User: The target is the cobalamin biosynthesis protein CbiX from Rhodobacterales: MSGTKSPSPKAPATDEDQAPIEALIVSHGQPSDPEPAEQALAEYAAVIQAALPDHVIRSATLAAPGKLEAQLAQMEDGGVIYPLFMADGWFVRTALIKRISEAALGIVVSIMPPYGLASSLPKVAAENVRKELAATGSDKLLVVAHGSAFGDAPAASARLFTDRLQAELPDLTIELGFLEQEPSIGDKAKALGPGAICLPFFAMKGDHVRLDVPAALKMGGFEGTIMPSISHIEGAEQIAIDALSLALSKRRRG

The starting design is a 94-residue minibinder: MIRVVIIFPEDDGFITVLVVFEIPDPDDLDEDELKRLVLDAGGIGLAFLEKKGVTDVYASPEPSDDGDVVLSLKIFREEDDKVLAEVQIFRDDN

Folding the sequences together gives this model.
Amino acid sequence: MSGTKSPSPKAPATDEDQAPIEALIVSHGQPSDPEPAEQALAEYAAVIQAALPDHVIRSATLAAPGKLEAQLAQMEDGGVIYPLFMADGWFVRTALIKRISEAALGIVVSIMPPYGLASSLPKVAAENVRKELAATGSDKLLVVAHGSAFGDAPAASARLFTDRLQAELPDLTIELGFLEQEPSIGDKAKALGPGAICLPFFAMKGDHVRLDVPAALKMGGFEGTIMPSISHIEGAEQIAIDALSLALSKRRRG
Amino acid sequence: MIRVVIIFPEDDGFITVLVVFEIPDPDDLDEDELKRLVLDAGGIGLAFLEKKGVTDVYASPEPSDDGDVVLSLKIFREEDDKVLAEVQIFRDDN
């Protein structure tokens, strides 16, 4: 009886770029230290990928050298970009289109409306705020946002969100303060008193949320709870999942 | 480097981007050649809209006050002058 010969193992897929990217989640990142922000965004994208297992979903920030361009070069024709941004300002969109032009010759790429403008976001935020008010006994909320020295879109987005949040919470005292413009976070925190809670209207935890917002609040005498930033409150990932599911469904029908 | 793109603002807030031309050495292009590239991109834009069933449109060259933009071209819906597409030139100084 001759011996048996084991079959050779089947060769694995040999290319690390195994499938074209259907959706690319993009955030600002941190130019001074890009890698932690890339990792945080990749973890956020992994939650979304797990909810949409039939699609190829990846991420890149604007800040890491070459990362966005490498991901754009792997985009499927008709692929989508989801901006994890709080506003759709011309400057941000122009920068994204320029980066697409550098890497995506000959394909169609579609930029989705940014996360911060999602119509369901105020209601999700209101549910989180109610839980925090109940847990702390506070009756005052300070929404904080970046603002801009350079243009209106960030402030307009934050005001629209705050107005919609106020409609969901009609009996709550809600104020809005900015890092980069008036009214300042410090002045609004002082006006509300030390027991207010804070909701950061920011897409990711960068240096602004980690350092600048707490410092500005302290200058105003704030002693309350700082909630997770708006992209990380309970239910926040589902907003992104729903937006991407709809966008990817529309691609397959077209 | 010069890159020519077509931008389509969509009704649902999406922005569709198509990169149509890339010119590695723009110093060899005169103004008439750049104008031709913009007009050729405009024709691609019209064809893209026609494939989507959009045909009652007109195109208009738009001079720029920005010193870095030589020409731009917009495609408008005839009934209300809504911008349906815009050709943009990106100049890269790398």

Where do they meet?

Advisor: The binder's second strand pairs with the target's strand at Val109 to Ile111, while its sheet covers the target's helix around Ile97, Ile100 and Ser101 and the following loop at Leu105. All structures and outcomes here are computed predictions, unconfirmed by experiment.

User: What happens with glycine 13 to methionine, valine 17 to tryptophan and glutamate 22 to glutamine in the binder?

Advisor: Val17 rests on the target's Ile97 and Ile100 and pairs backbones with its Val109. Glu22 meets target Leu105, and Gly13 grazes target Ile111 and Pro113. This design is far less likely to bind, by the model, so the start remains the incumbent. The pose shifts, and Trp17 loses its pairing and lies against the target's Ser110 and Arg252, suggesting that the ring is too large for valine's place.

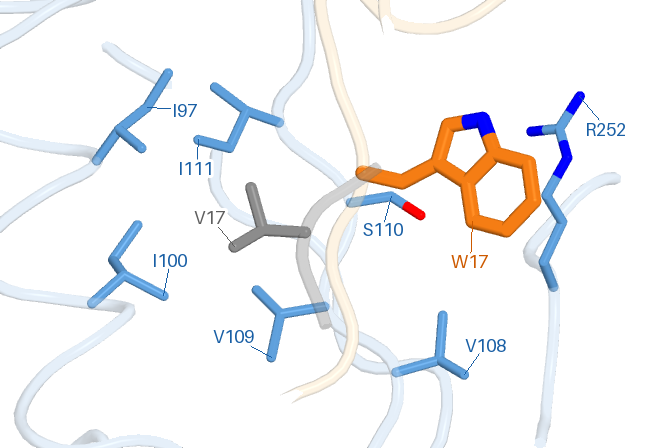
Valine 17 to tryptophan near target Ile97, Ile100, Val109 and Arg252, with the old side chain gray, the new orange and the target blue. Each close-up shows one of several predicted models, with close polar atoms joined by dashes; the description keeps to bonds found in a majority of the models.

User: How about threonine 16 to glutamate, leucine 18 to arginine, valine 19 to proline and glutamate 22 to arginine?

Advisor: Thr16 hydrogen-bonds to the target's Ser110, Leu18 brushes its Val108, and Glu22 touches its Leu105. Val19 covers target Ile100, Ser101, Ala104 and Leu105 and bonds to the Gly106 backbone. The model finds binding more likely, making this the incumbent. Glu16 and Arg18 lie against target Val108, and Pro19 keeps Ala104 and Leu105 but loses the backbone bond. Arg22 bonds to the backbone of target Ser101, Glu102 and Ala104. Arginine may suit the exposed carbonyls at this helix end, though no change is isolated.

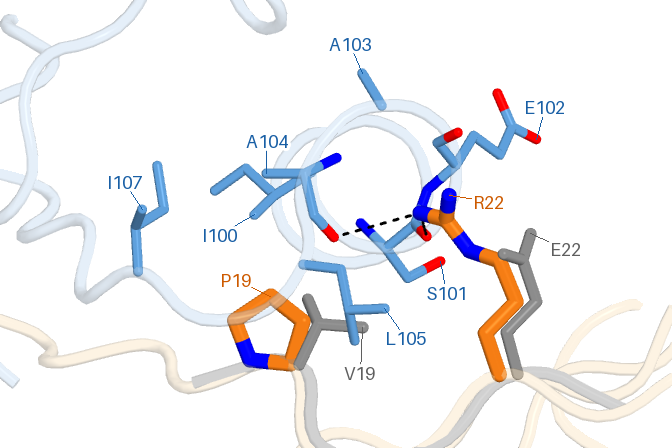
Valine 19 to proline and glutamate 22 to arginine beside target Ser101, Glu102, Ala104 and Leu105.

User: And phenylalanine 14 to tryptophan, lysine 52 to tyrosine and phenylalanine 90 to tryptophan?

Advisor: Phe14 contacts the target's Met112, Pro113 and Ala247, and Phe90 its Ile97, Lys98 and Ser101. Lys52 is off the interface. Predicted binding becomes much less likely, and the incumbent stays. Trp14 adds target Val80 and Ser110, but Trp90 leaves Ile97 and Ser101 for Thr94. The larger rings may disturb the fit against the helix.

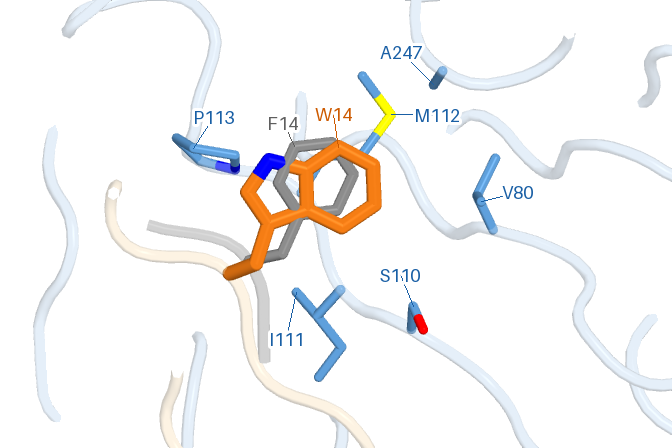
Phenylalanine 14 to tryptophan among target Val80, Ser110, Met112, Pro113 and Ala247.

User: What about isoleucine 15 to valine, proline 19 to arginine and phenylalanine 90 to methionine?

Advisor: Ile15 leans on the target's Arg93 and pairs with its Ile111. Pro19 touches target Ala104 and Leu105, and Phe90 covers target Ile97, Lys98 and Ser101. The model rates this far below the incumbent in its chance of binding. It cannot place the binder reliably, so there are no contacts to interpret. A long, charged side chain at the largely nonpolar site of 19 is one suspect.

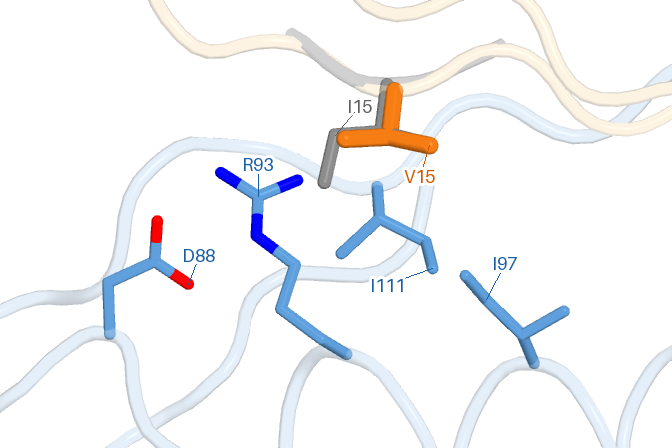
Isoleucine 15 to valine near target Arg93, Ile97 and Ile111.

User: Suppose we take aspartate 12 to methionine, isoleucine 15 to methionine and glutamate 86 to phenylalanine?

Advisor: Asp12 skims the target's Pro113, Ile15 holds its Arg93 and Ile111, and Glu86 has no stable partner. Binding is much less likely by the model, leaving the incumbent in place. Met15 keeps isoleucine's contacts, while the binder's Val5 loses target Ser101, and Pro19 and Arg22 lose target Ala104. The contacts at the changed positions do not explain the drop.

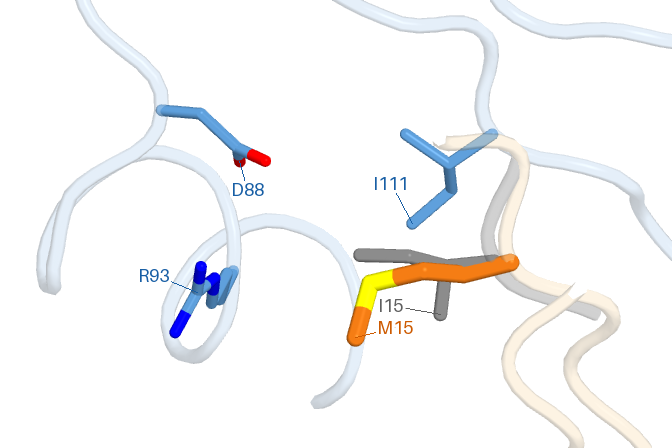
Isoleucine 15 to methionine beside target Arg93 and Ile111.

User: What of glutamate 10 to lysine, valine 17 to arginine and valine 20 to isoleucine?

Advisor: Val17 nestles among the target's Ile97, Ile100 and Ile111 and pairs with its Val109. Glu10 only brushes target Arg252, and Val20 target Leu105. The predicted chance of binding falls steeply, and the incumbent holds. No trustworthy pose emerges. Arginine would put bulk and charge among isoleucines, a plausible cause that echoes Trp17.

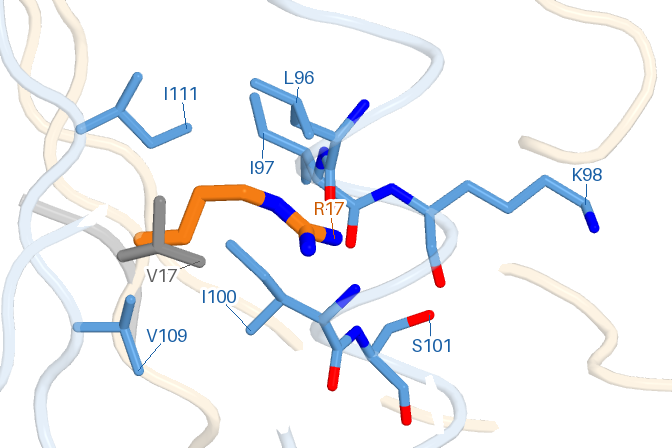
Valine 17 to arginine, overlaid on the earlier design's pose, near target Ile97, Ile100, Val109 and Ile111.

User: And glutamate 10 to aspartate, arginine 22 to leucine and lysine 52 to leucine?

Advisor: Arg22 bonds to the backbone at the target's helix end and touches its Leu105. Glu10 grazes target Arg252, and Lys52 is free. This is less likely to bind than the incumbent, by the model. Leu22 keeps target Leu105, but its side chain cannot hydrogen-bond, which probably contributes.

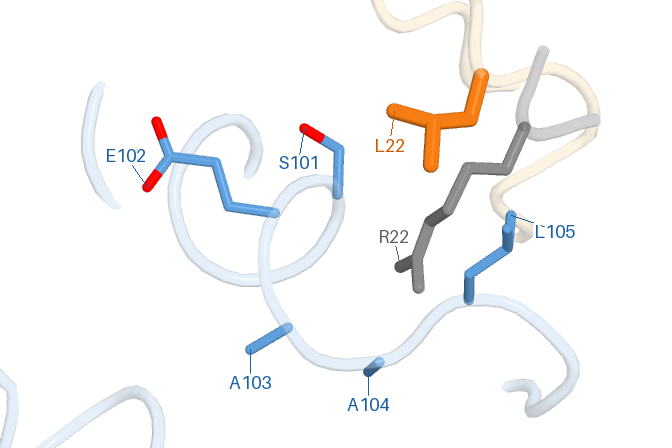
Arginine 22 to leucine beside target Ser101, Glu102, Ala104 and Leu105.

User: How do isoleucine 7 to leucine, arginine 18 to histidine, phenylalanine 21 to lysine and lysine 52 to arginine fare?

Advisor: Ile7 touches the target's Ile97, Arg18 its Val108, and Phe21 faintly its Leu105. Lys52 has no partner. The model makes binding less likely, so none is kept. Leu7 and His18 retain their partners, but the binder's Val5, Glu16 and Pro19 lose target Ser101, Val108 and Ala104 respectively. The responsible change is unclear.

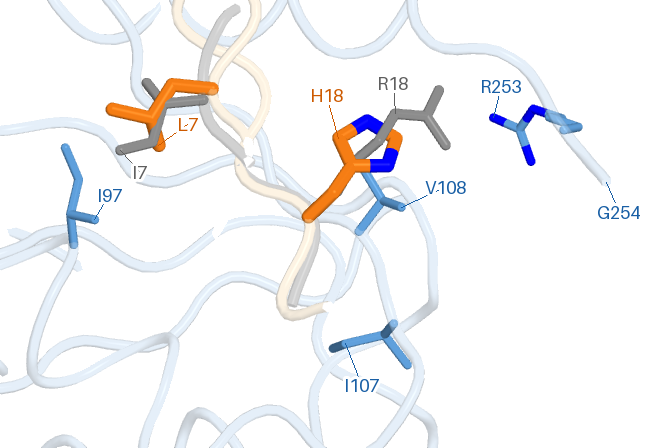
Arginine 18 to histidine and isoleucine 7 to leucine near target Val108 and Ile97.

User: What about arginine 3 to isoleucine, aspartate 12 to alanine and arginine 22 to tryptophan?

Advisor: Arg3 hydrogen-bonds to the target's Ser101 and forms a salt bridge with its Glu102, though close to its positive Lys98. Asp12 skims target Pro113, and Arg22 caps the helix. This design is predicted to be far less likely to bind, and the incumbent stands. Ile3 leaves the interface, Trp22 merely brushes target Leu105, and the binder's Ile7 loses target Ile97. Removing both arginines may leave the helix end unanchored.

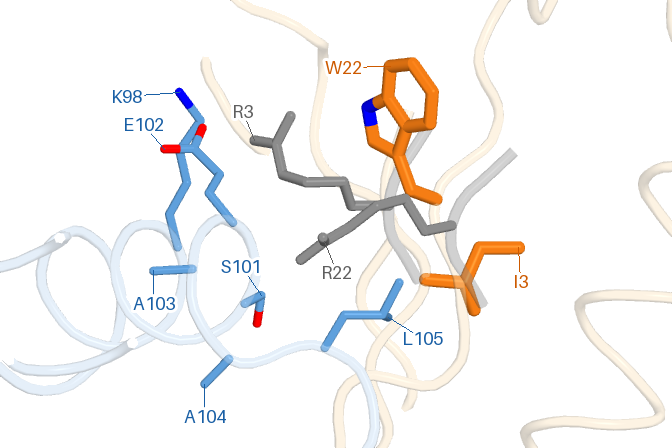
Arginine 22 to tryptophan and arginine 3 to isoleucine near target Ser101, Glu102 and Leu105.

User: And arginine 3 to alanine, phenylalanine 14 to threonine and proline 61 to isoleucine?

Advisor: Arg3 engages the target's Ser101 and Glu102, and Phe14 its Met112, Pro113 and Ala247. Pro61 lies outside the interface. By the model, binding grows more likely, and this becomes the incumbent. Ala3 sits on target Ser101, and Thr14 makes only glancing contact. The binder's Met1 reaches target Glu102 and Pro19 gains Ile100 and Ser101, while Arg22 keeps only its bond to Glu102 and its contact with Leu105. Smaller side chains may let the sheet settle against the helix.

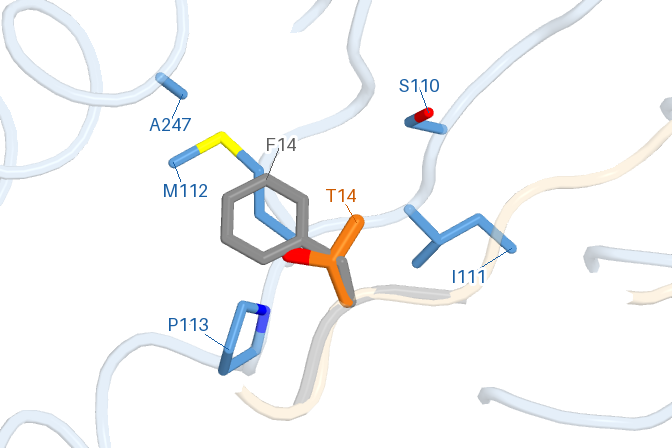
Phenylalanine 14 to threonine beside target Met112, Pro113 and Ala247.

User: What follows from glutamate 16 to leucine, valine 20 to serine and phenylalanine 90 to tyrosine?

Advisor: Glu16 meets the target's Val108, Val20 grazes its Leu105, and Phe90 covers its Ile97 and Lys98. The model considers this less likely to bind than the incumbent. Those contacts all persist, and Leu16 adds target Ser110, so they offer no explanation.

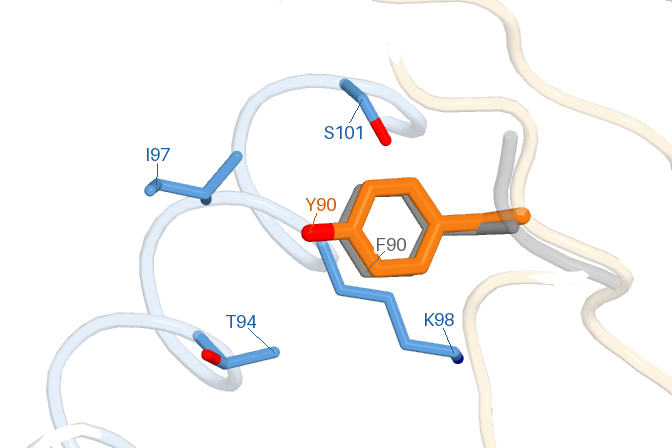
Phenylalanine 90 to tyrosine near target Ile97 and Lys98.

User: How about isoleucine 7 to glutamine, proline 19 to alanine and phenylalanine 21 to tryptophan?

Advisor: Ile7 rests on the target's Ile97, Pro19 spans its Ile100, Ser101, Ala104 and Leu105, and Phe21 brushes that leucine. The modelled likelihood of binding drops, and the incumbent remains. Gln7 hardly reaches target Ile97. Ala19 restores the backbone bond to target Gly106 but loses Ile100 and Ala104, suggesting that nonpolar contact matters more than this bond.

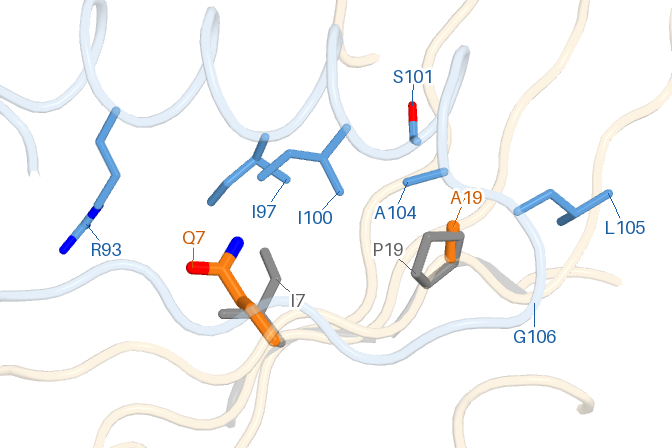
Proline 19 to alanine and isoleucine 7 to glutamine near target Ile97, Ile100, Ala104 and Gly106.

User: And proline 9 to phenylalanine, phenylalanine 21 to lysine and glutamine 88 to arginine?

Advisor: Pro9 has no lasting contact, Phe21 skims the target's Leu105, and Gln88 skims its Ile97. This one is more likely to bind, by the model, and takes over as incumbent. Phe9 lies against target Arg93, whose backbone accepts a hydrogen bond from Arg88. Lys21 stays peripheral, so the gain plausibly comes from engaging more of the helix.

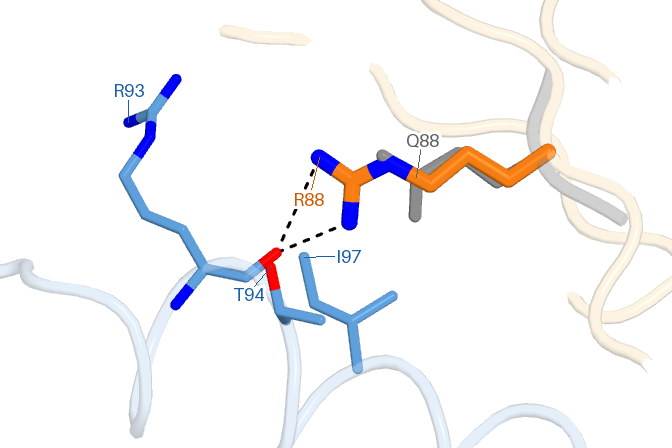
Glutamine 88 to arginine near target Arg93, Thr94 and Ile97.

User: What about proline 19 to glutamate, valine 20 to isoleucine, lysine 21 to tyrosine and arginine 88 to tyrosine?

Advisor: Pro19 covers the target's Ile100, Ser101, Ala104 and Leu105, Val20 and Lys21 graze that leucine, and Arg88 bonds to target Arg93. The model judges binding far less likely, and the incumbent is retained. Glu19 scarcely meets the target, and Tyr88 trades the hydrogen bond for contact with target Thr94. Both losses may contribute.

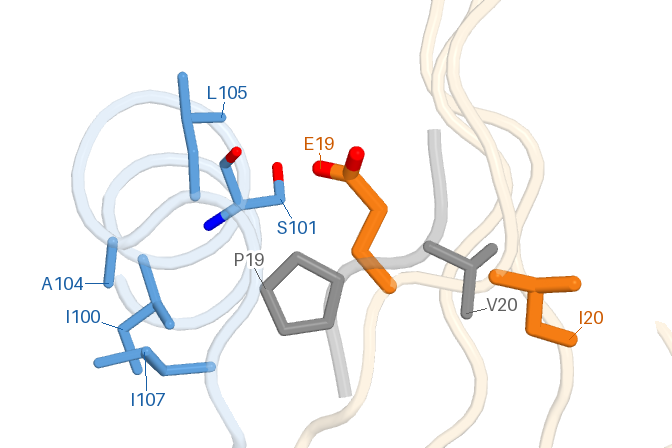
Proline 19 to glutamate and valine 20 to isoleucine near target Ile100, Ser101, Ala104 and Leu105.

User: Which design is best overall?

Advisor: The one that introduces Phe9, Lys21 and Arg88, carrying forward Ala3, Thr14, Glu16, Arg18, Pro19, Arg22 and Ile61. By the model it is far more likely to bind than the start, with a confidently predicted interface.

Its sequence is: MIAVVIIFFEDDGTIEVRPVKRIPDPDDLDEDELKRLVLDAGGIGLAFLEKKGVTDVYASIEPSDDGDVVLSLKIFREEDDKVLAEVRIFRDDN

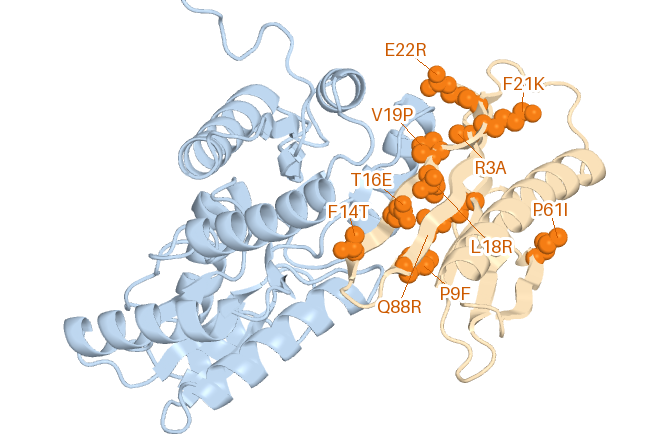
The final complex, with the target pale blue, the binder pale orange and side chains that differ from the start as orange spheres.

User: What does this target want from a binder?

Advisor: The predictions favor backbone pairing from binder positions 15 and 17 to the target's Ile111 and Val109, beside a compact nonpolar core. That means Val17 among the target's isoleucines, Ile7 and Phe90 on its Ile97, and Pro19 between its Ile100 and Leu105. Around this core, they favor a small residue at 3, an aromatic ring at 9, and arginines at 22 and 88 that can reach the target helix's backbone.

They disfavor bulk or charge at 17, charge at 19, a polar residue at 7, and replacing Phe90 or either of those arginines. Because changes always come in groups, each preference is an inference.